# Swaps in a minibinder against a YopX domain protein

The target was a YopX protein domain-containing protein from Oceanirhabdus.

Target sequence: MRTEYWKGCFISEGLKDPTILNKYKCFKFKLTKDNLPLDDKGTVGRWHMFWIEVPYSDFEIFKDNMRYNWYGHFWKDNTIVAIFEGRKFEIDKNDRNTWKEAIEFGKSQNILEEQLDFLTE

Starting binder sequence: MPVIEFSIRREEDRVVATIRYDDGSEHQLVLPIEVPADEEFDISVEEFDDEGRPVSSIERTATGEDFEEVVEEIAERLEREEGLELVINVEPAR

A model of the two together, with the target as the first chain:
């Protein structure tokens, strides 16, 4: 049986247990500048971003591990799956009407709308 | 959760990034770069300043025989504590 892998992008600081990233192949990594806003513990933000390959069956692990105020996403072809704390949304990259519910939920998580761009590179 | 240590190292045929947090927890991310000795891959490692300008870069096509040298260059970049944005990409050349 063929396992279907999706690409995804997650920031380890946005995960309750970032060690879940250890299961997956990573093909891109970004270390952000050290001038990002402090988190709620007063730490200077410097985020570790991981681009990974994840089977669809594991998306629930990410949904269950996402912190409030953060998001990540998966994509394959034109389909994007936005992942928030406790919620996931399937949207079409080329149909902004399909984004509406995910955008509204992201804003309810205090995420700025301009950050909800779901880039698929 | 603040990061107090970040490192990247080579283990056999892969690159392992280790992130340690201030509560003593730690995670590793494996970059499984398995490239046959005669097959080419493209790797880029870039650092950017606050204005988004590249201040240093490595861009090369390499083979599995060159892999150890490339990993050492990545590790040296990560050991800098200049606060610059760092981006690493690894893709097959073909």
């Amino acid at each position: 049986m063929r396992t279907e892998y999706w690409k995804g992008c997650f920031i380890s600081e946005g995960l309750k247990d970032p060690t879940i990233l250890n299961k997956y192949k990573c093909f891109k990594f970004k270390l952000t500048k050290d001038n990002l806003p402090l988190d709620d513990k007063g730490t200077v933000g410097r985020w570790h971003m991981f681009w990974i390959e994840v089977p669809y069956s594991d998306f629930e692990i990410f949904k269950d591990n996402m912190r409030y105020n953060w998001y990540g996403h998966f994509w394959k072809d034109n389909t994007i799956v936005a992942i928030f704390e406790g919620r996931k949304f399937e949207i079409d990259k080329n149909d902004r009407n399909t984004w509406k519910e995910a955008i509204e939920f992201g804003k309810s998580q205090n995420i700025l709308e301009e950050q909800l761009d779901f880039l698929t590179e | 959760m603040p990061v107090i240590e970040f490192s990247i190292r080579r283990e056999e045929d892969r690159v392992v990034a280790t992130i340690r947090y201030d509560d003593g927890s730690e995670h590793q991310l494996v970059l499984p770069i398995e490239v046959p000795a005669d097959e080419e891959f493209d790797i880029s490692v870039e650092e950017f300043d606050d204005e988004g300008r590249p201040v240093s870069s490595i861009e090369r096509t390499a083979t599995g025989e060159d892999f150890e040298e490339v990993v050492e260059e990545i590790a040296e970049r990560l050991e800098r504590e200049e606060g610059l944005e760092l981006v690493i990409n690894v893709e097959p050349a073909r």

None of these binders was made or tested; all structures and binding effects are predictions.

## Trial 1: I19V/I88L

What I19V/I88L produced was weaker predicted binding than the parent, meaning the best design so far, here the starting binder. Binder I19 had rested against target H48, while I88 lay against target F29 and shared a backbone hydrogen bond with it. The variant could not be placed reliably on the target. Valine is shorter than isoleucine and leucine branches differently, so either swap may have loosened the fit.

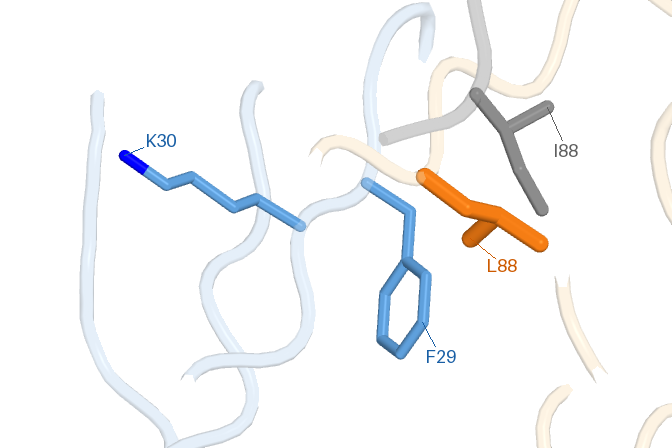
I88L near target F29 and K30, with the old side chain gray, the new one orange and target residues blue. The close-ups each come from a single predicted structure, whose polar contacts are dashed; only those that persist from model to model count as bonds in the text.

## Trial 2: H27Q/E85D

With H27Q/E85D, predicted binding went down. Binder H27 had leaned on target P18, and E85 had lain along target K30 and K33, forming a salt bridge with K30. No dependable binding arrangement emerged. Aspartate keeps the negative charge but has less reach, and glutamine offers no ring to set against proline; either could have mattered.

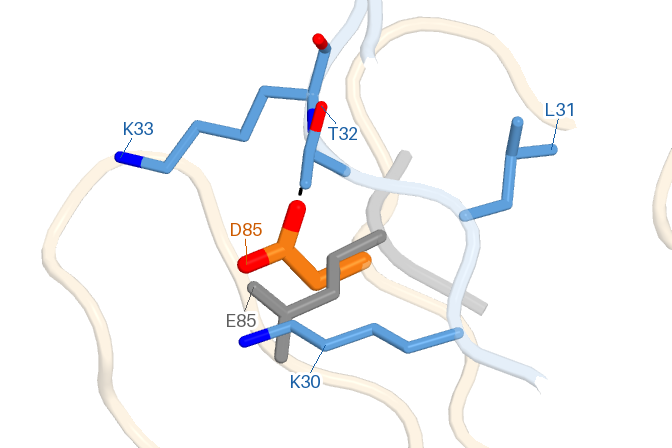
E85D beside target K30, L31, T32 and K33.

## Trial 3: Q28D/E85Q

The Q28D/E85Q binder underperformed the parent in the prediction, and its position on the target was uncertain. Binder Q28 had made a hydrogen bond involving backbone with target N22. At position 85, glutamine preserved glutamate's size but removed the charge needed to pair with target K30, a plausible cost that could not be separated from Q28D.

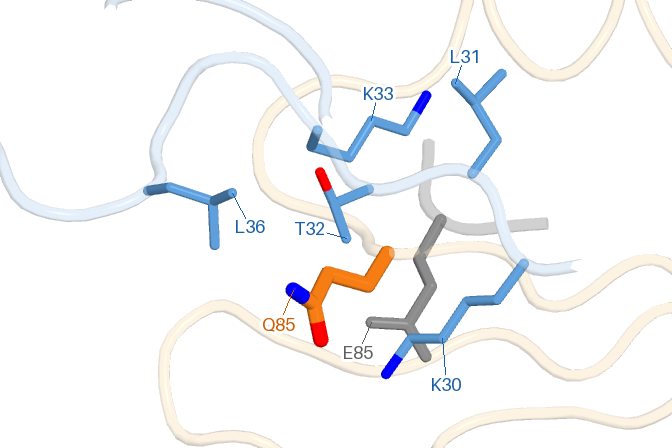
E85Q among target K30, L31, T32, K33 and L36.

## Trial 4: Q28G/I88V

Q28G/I88V gave weaker modelled binding, with no trustworthy placement. Glycine makes a strand more flexible, which may have unsettled the binder's hydrogen bond to target N22. Valine suits a strand well, but offers less surface than I88 had presented to target F29.

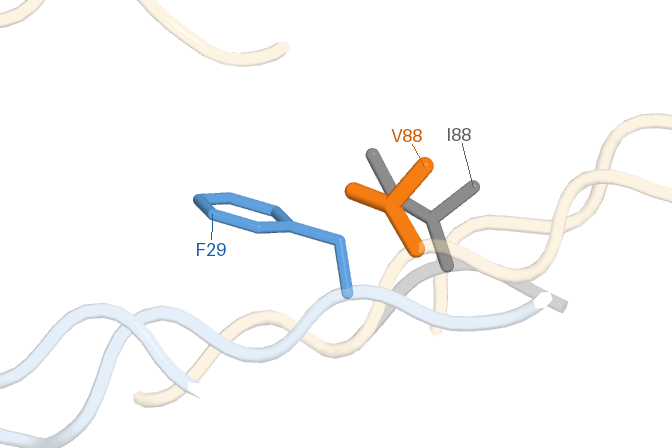
I88V next to target F29.

## Trial 5: D50L/L86F

Predicted binding fell with D50L/L86F. Both binder positions had made hydrogen bonds involving backbone, D50 to target K33 and L86 to target L31. The variant's docking was unresolved, and those contacts do not readily explain why, since backbone groups survive both swaps.

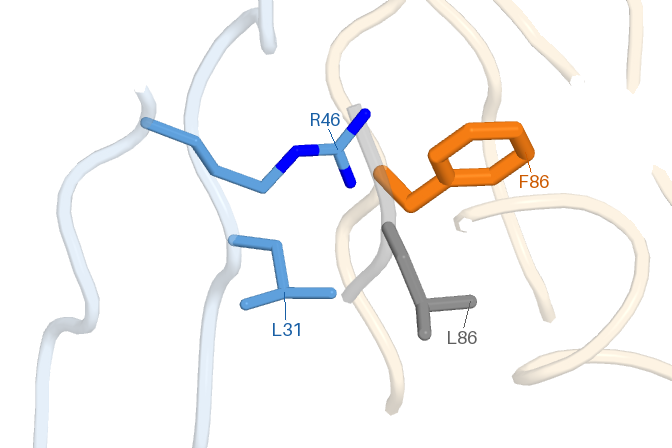
L86F near target L31 and R46.

## Trial 6: H27D/E85V

Carrying H27D/E85V, the binder was predicted to do worse than the parent and found no convincing position. Aspartate put a charge where binder H27 had met the nonpolar ring of target P18. Valine, conversely, removed the charge that had complemented target K30. Either mismatch could account for the result.

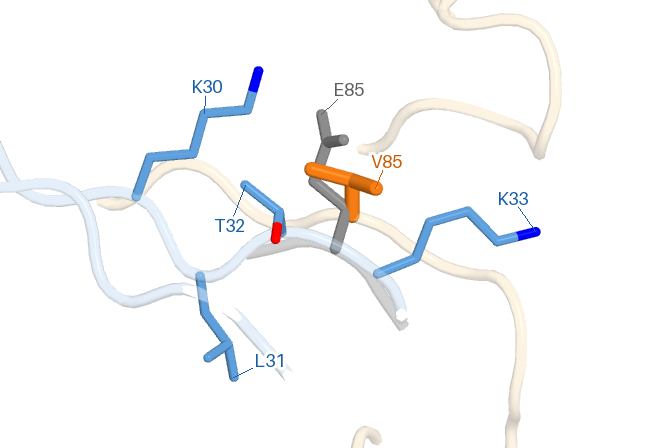
E85V alongside target K30, L31, T32 and K33.

## Trial 7: F6Y/V90D

What F6Y/V90D yielded was weaker computed binding. Binder F6 had nestled against target F29 and H48, whereas V90 only grazed target F27. The modelled complex became unreliable. Both swaps added polar groups near aromatic target residues, where shedding water may have been costly, and aspartate is also a poor strand former.

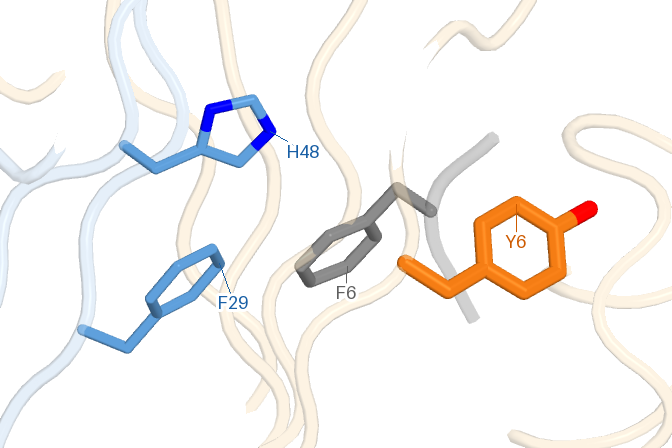
F6Y near target F29 and H48, with the variant overlaid on the parent's pose.

## Trial 8: D49N/E85W

Under D49N/E85W, expected binding dropped, and no clear pose remained. Binder D49 had been linked to target K33 by a hydrogen bond involving backbone. Both swaps removed negative charge near target lysines, which may have reduced attraction; tryptophan's large surface cannot form the salt bridge to target K30.

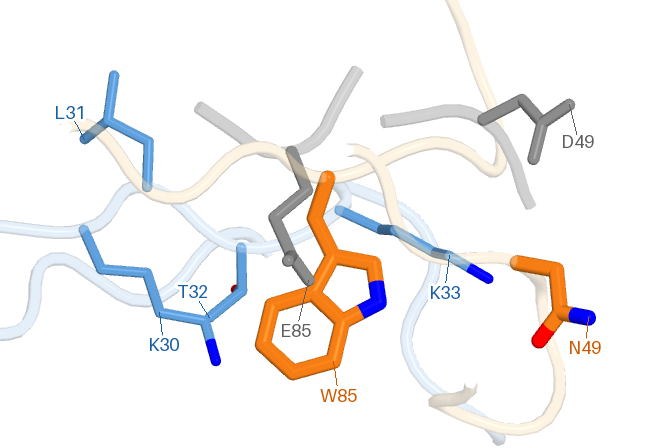
E85W and D49N with target K30, L31, T32 and K33.

## Trial 9: Y21A/E85S

The Y21A/E85S variant fell short of the parent in predicted binding and could not be positioned with confidence. Binder Y21 had hydrogen-bonded to target S12, something alanine's side chain cannot do. Serine at 85 is short and neutral, a poor partner for target K30. The swaps may each have cost a polar anchor.

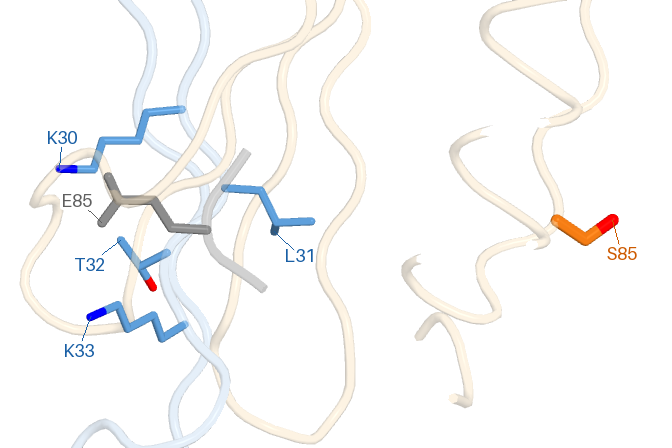
E85S near target K30, L31, T32 and K33, with the variant set onto the parent's pose.

## Trial 10: E26V/V90I

E26V/V90I led to weaker predicted binding, without a credible pose. Binder E26 had only brushed target T19, and V90 had made similarly light contact with target F27. Such marginal contacts do not explain the loss.

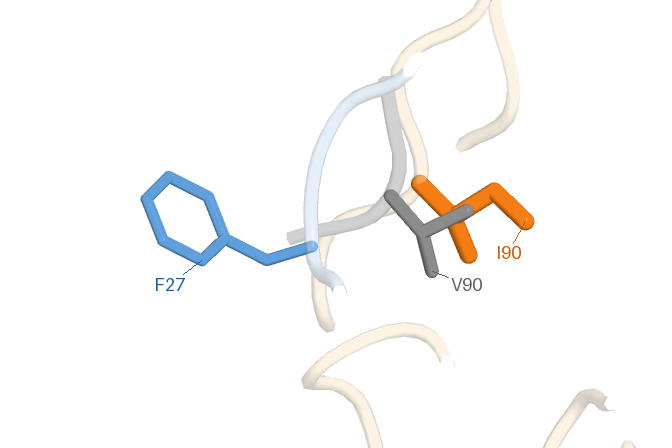
V90I beside target F27, with the variant superimposed on the parent's pose.

## Trial 11: I19V/E85K

Modelled binding declined with I19V/E85K, and the binder's placement was doubtful. Valine again shortened the side chain facing target H48. Lysine reversed the charge at binder position 85, plausibly turning attraction to target K30 into repulsion. The starting binder remained the parent.

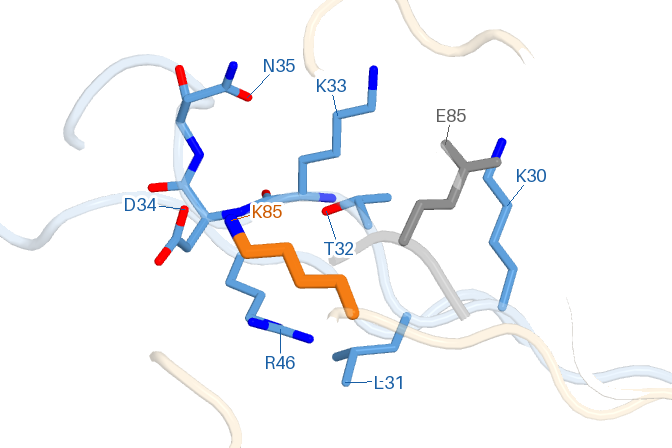
E85K near target K30, K33 and R46, with the variant overlaid on the parent's pose.

## Trial 12: L29Y/P32R

With L29Y/P32R, the binder was predicted to outperform the parent by a wide margin. Binder L29 had touched target C26 and F50. The larger Y29 kept F50, gave up C26, and reached target S12, P18 and H48, suggesting that this pocket had room for an aromatic ring.

Binder P32 had rested on target K25. R32 lay against both Y24 and K25 and formed a backbone-to-backbone hydrogen bond with target C26. Proline lacks an amide hydrogen, so replacing it may have freed this strand to pair with the target.

The pose also shifted. Binder M1 met target L31 and H48, and binder Y21 gained a hydrogen bond to H48, while binder P2 left target T43 and binder I19 left H48. Neither swap was tested alone, so the credit belonged to the pair. This variant became the parent.

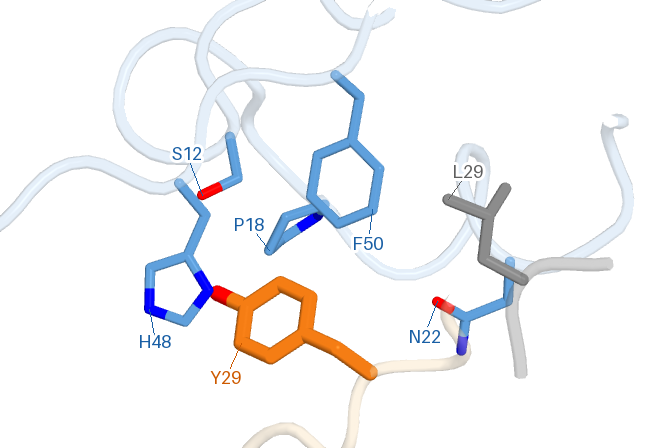
L29Y among target S12, P18, N22, H48 and F50, with the earlier binder overlaid on the variant's pose.

## Trial 13: L84Q/E85P

What L84Q/E85P produced was much weaker predicted binding than the new parent, with no reliable pose. Binder L84 had a hydrogen bond involving backbone with target R46, and E85 still paired with target K30. Proline removed that charge and may also have distorted the strand running alongside the target.

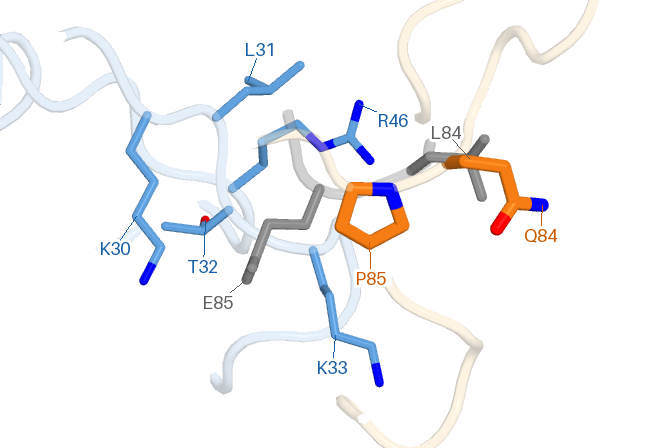
E85P and L84Q near target K30, L31, T32, K33 and R46.

## Trial 14: L86W/V90A

Predicted binding dropped sharply with L86W/V90A. Yet binder W86 kept the backbone hydrogen bond to target L31 and added contact with target F29 and L31, while A90 retained the parent's backbone bond to target F27. The contacts do not explain this outcome: a richer set of them did not ensure a better prediction.

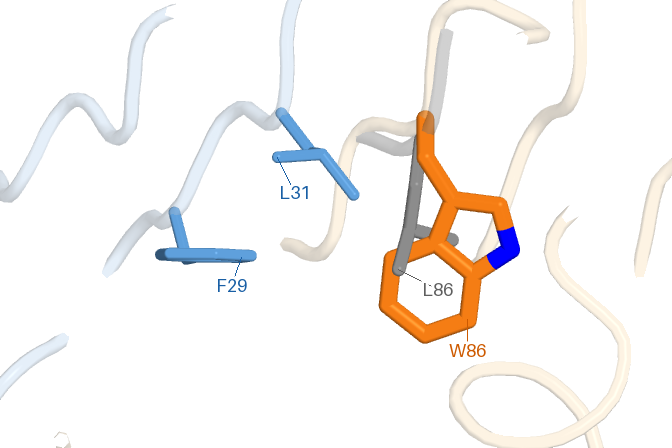
L86W with target F29 and L31.

## Trial 15: Q28R/E85I

The Q28R/E85I binder was computed to lag far behind the parent, and its docking was uncertain. Arginine brought bulk and positive charge to the binder position linked to target N22. Isoleucine favors strands but cannot pair with the charge of target K30, consistent with a need for glutamate's particular chemistry at 85.

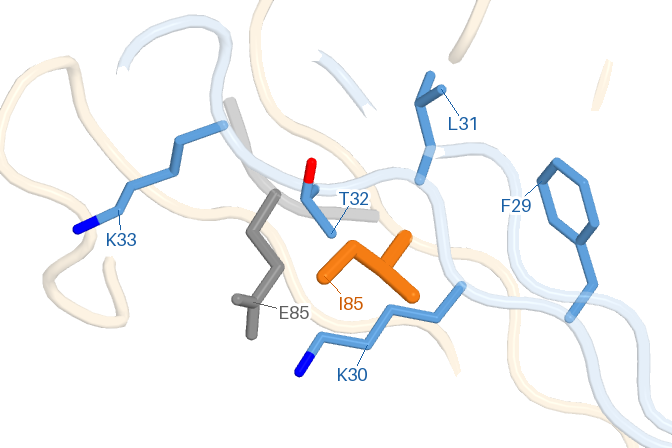
E85I near target F29, K30 and K33, with the variant placed on the parent's pose.

## Trial 16: E34Y/L86E

E34Y/L86E resulted in far weaker expected binding and no convincing complex. Binder E34 had lain against target K25, and tyrosine removed a charge suited to that lysine. Glutamate at binder 86 introduced a charge near nonpolar target F29 and L31, where burying it would probably be costly.

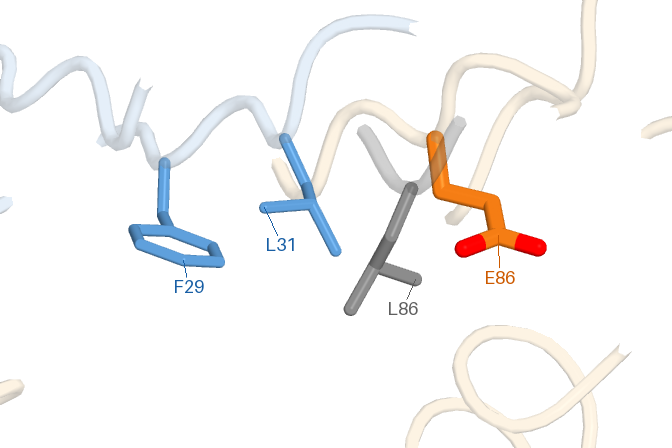
L86E beside target F29 and L31.

## Trial 17: D23S/R94Q

With D23S/R94Q, predicted binding went up. Binder D23 had touched and hydrogen-bonded to target H48, but also sat close to the like-charged target E13. S23 only skimmed H48 and carried no charge. Elsewhere, binder Y29 gained a hydrogen bond to target E13, and binder L31 met target F50.

Binder position 94 had no lasting target contact before or after. Relief of repulsion at 23 was therefore a plausible explanation, although the swaps were not separated. Both were kept.

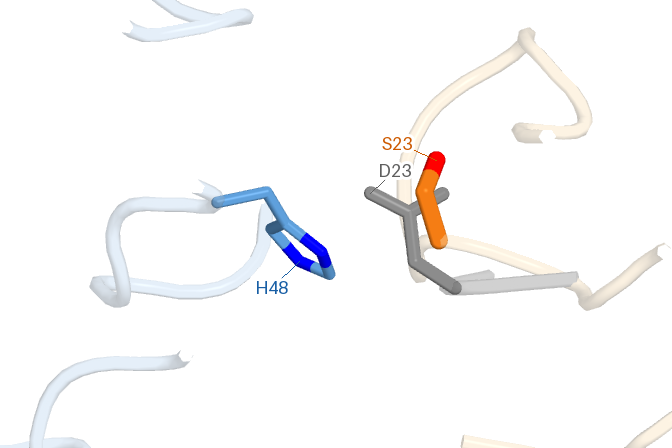
D23S next to target H48.

## The resulting design

The best design carried D23S/L29Y/P32R/R94Q. Its predicted binding was far better than the starting binder's, and its interface was modelled with confidence.

Final binder sequence: MPVIEFSIRREEDRVVATIRYDSGSEHQYVLRIEVPADEEFDISVEEFDDEGRPVSSIERTATGEDFEEVVEEIAERLEREEGLELVINVEPAQ

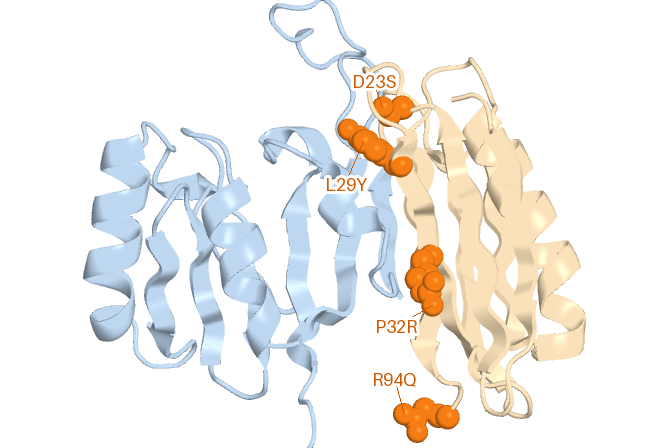
The final complex, with the target pale blue, the binder pale orange and side chains that differ from the start as orange spheres.

## What this target wants from a binder

The predictions favored backbone pairing by two binder strands. In one, L86, I88 and V90 bonded to target L31, F29 and F27, respectively; the original nonpolar side chains fared best there, as did glutamate at 85 opposite target K30. In the other, R32 paired with target C26 and lay along Y24 and K25, suggesting a long, non-proline residue at 32.

They also favored tyrosine at binder 29, against target P18, H48 and F50 and hydrogen-bonded to E13, with a small neutral residue at 23. Binder Y21 at target H48, H27 at P18, Q28 at N22 and E34 at K25 supported the interface.

The changes to avoid, according to these predictions, were replacing binder E85, adding bulk or charge at 86, reshaping I88, and leaving an acid near target E13. Because every trial combined two swaps, each single-position preference remains an inference.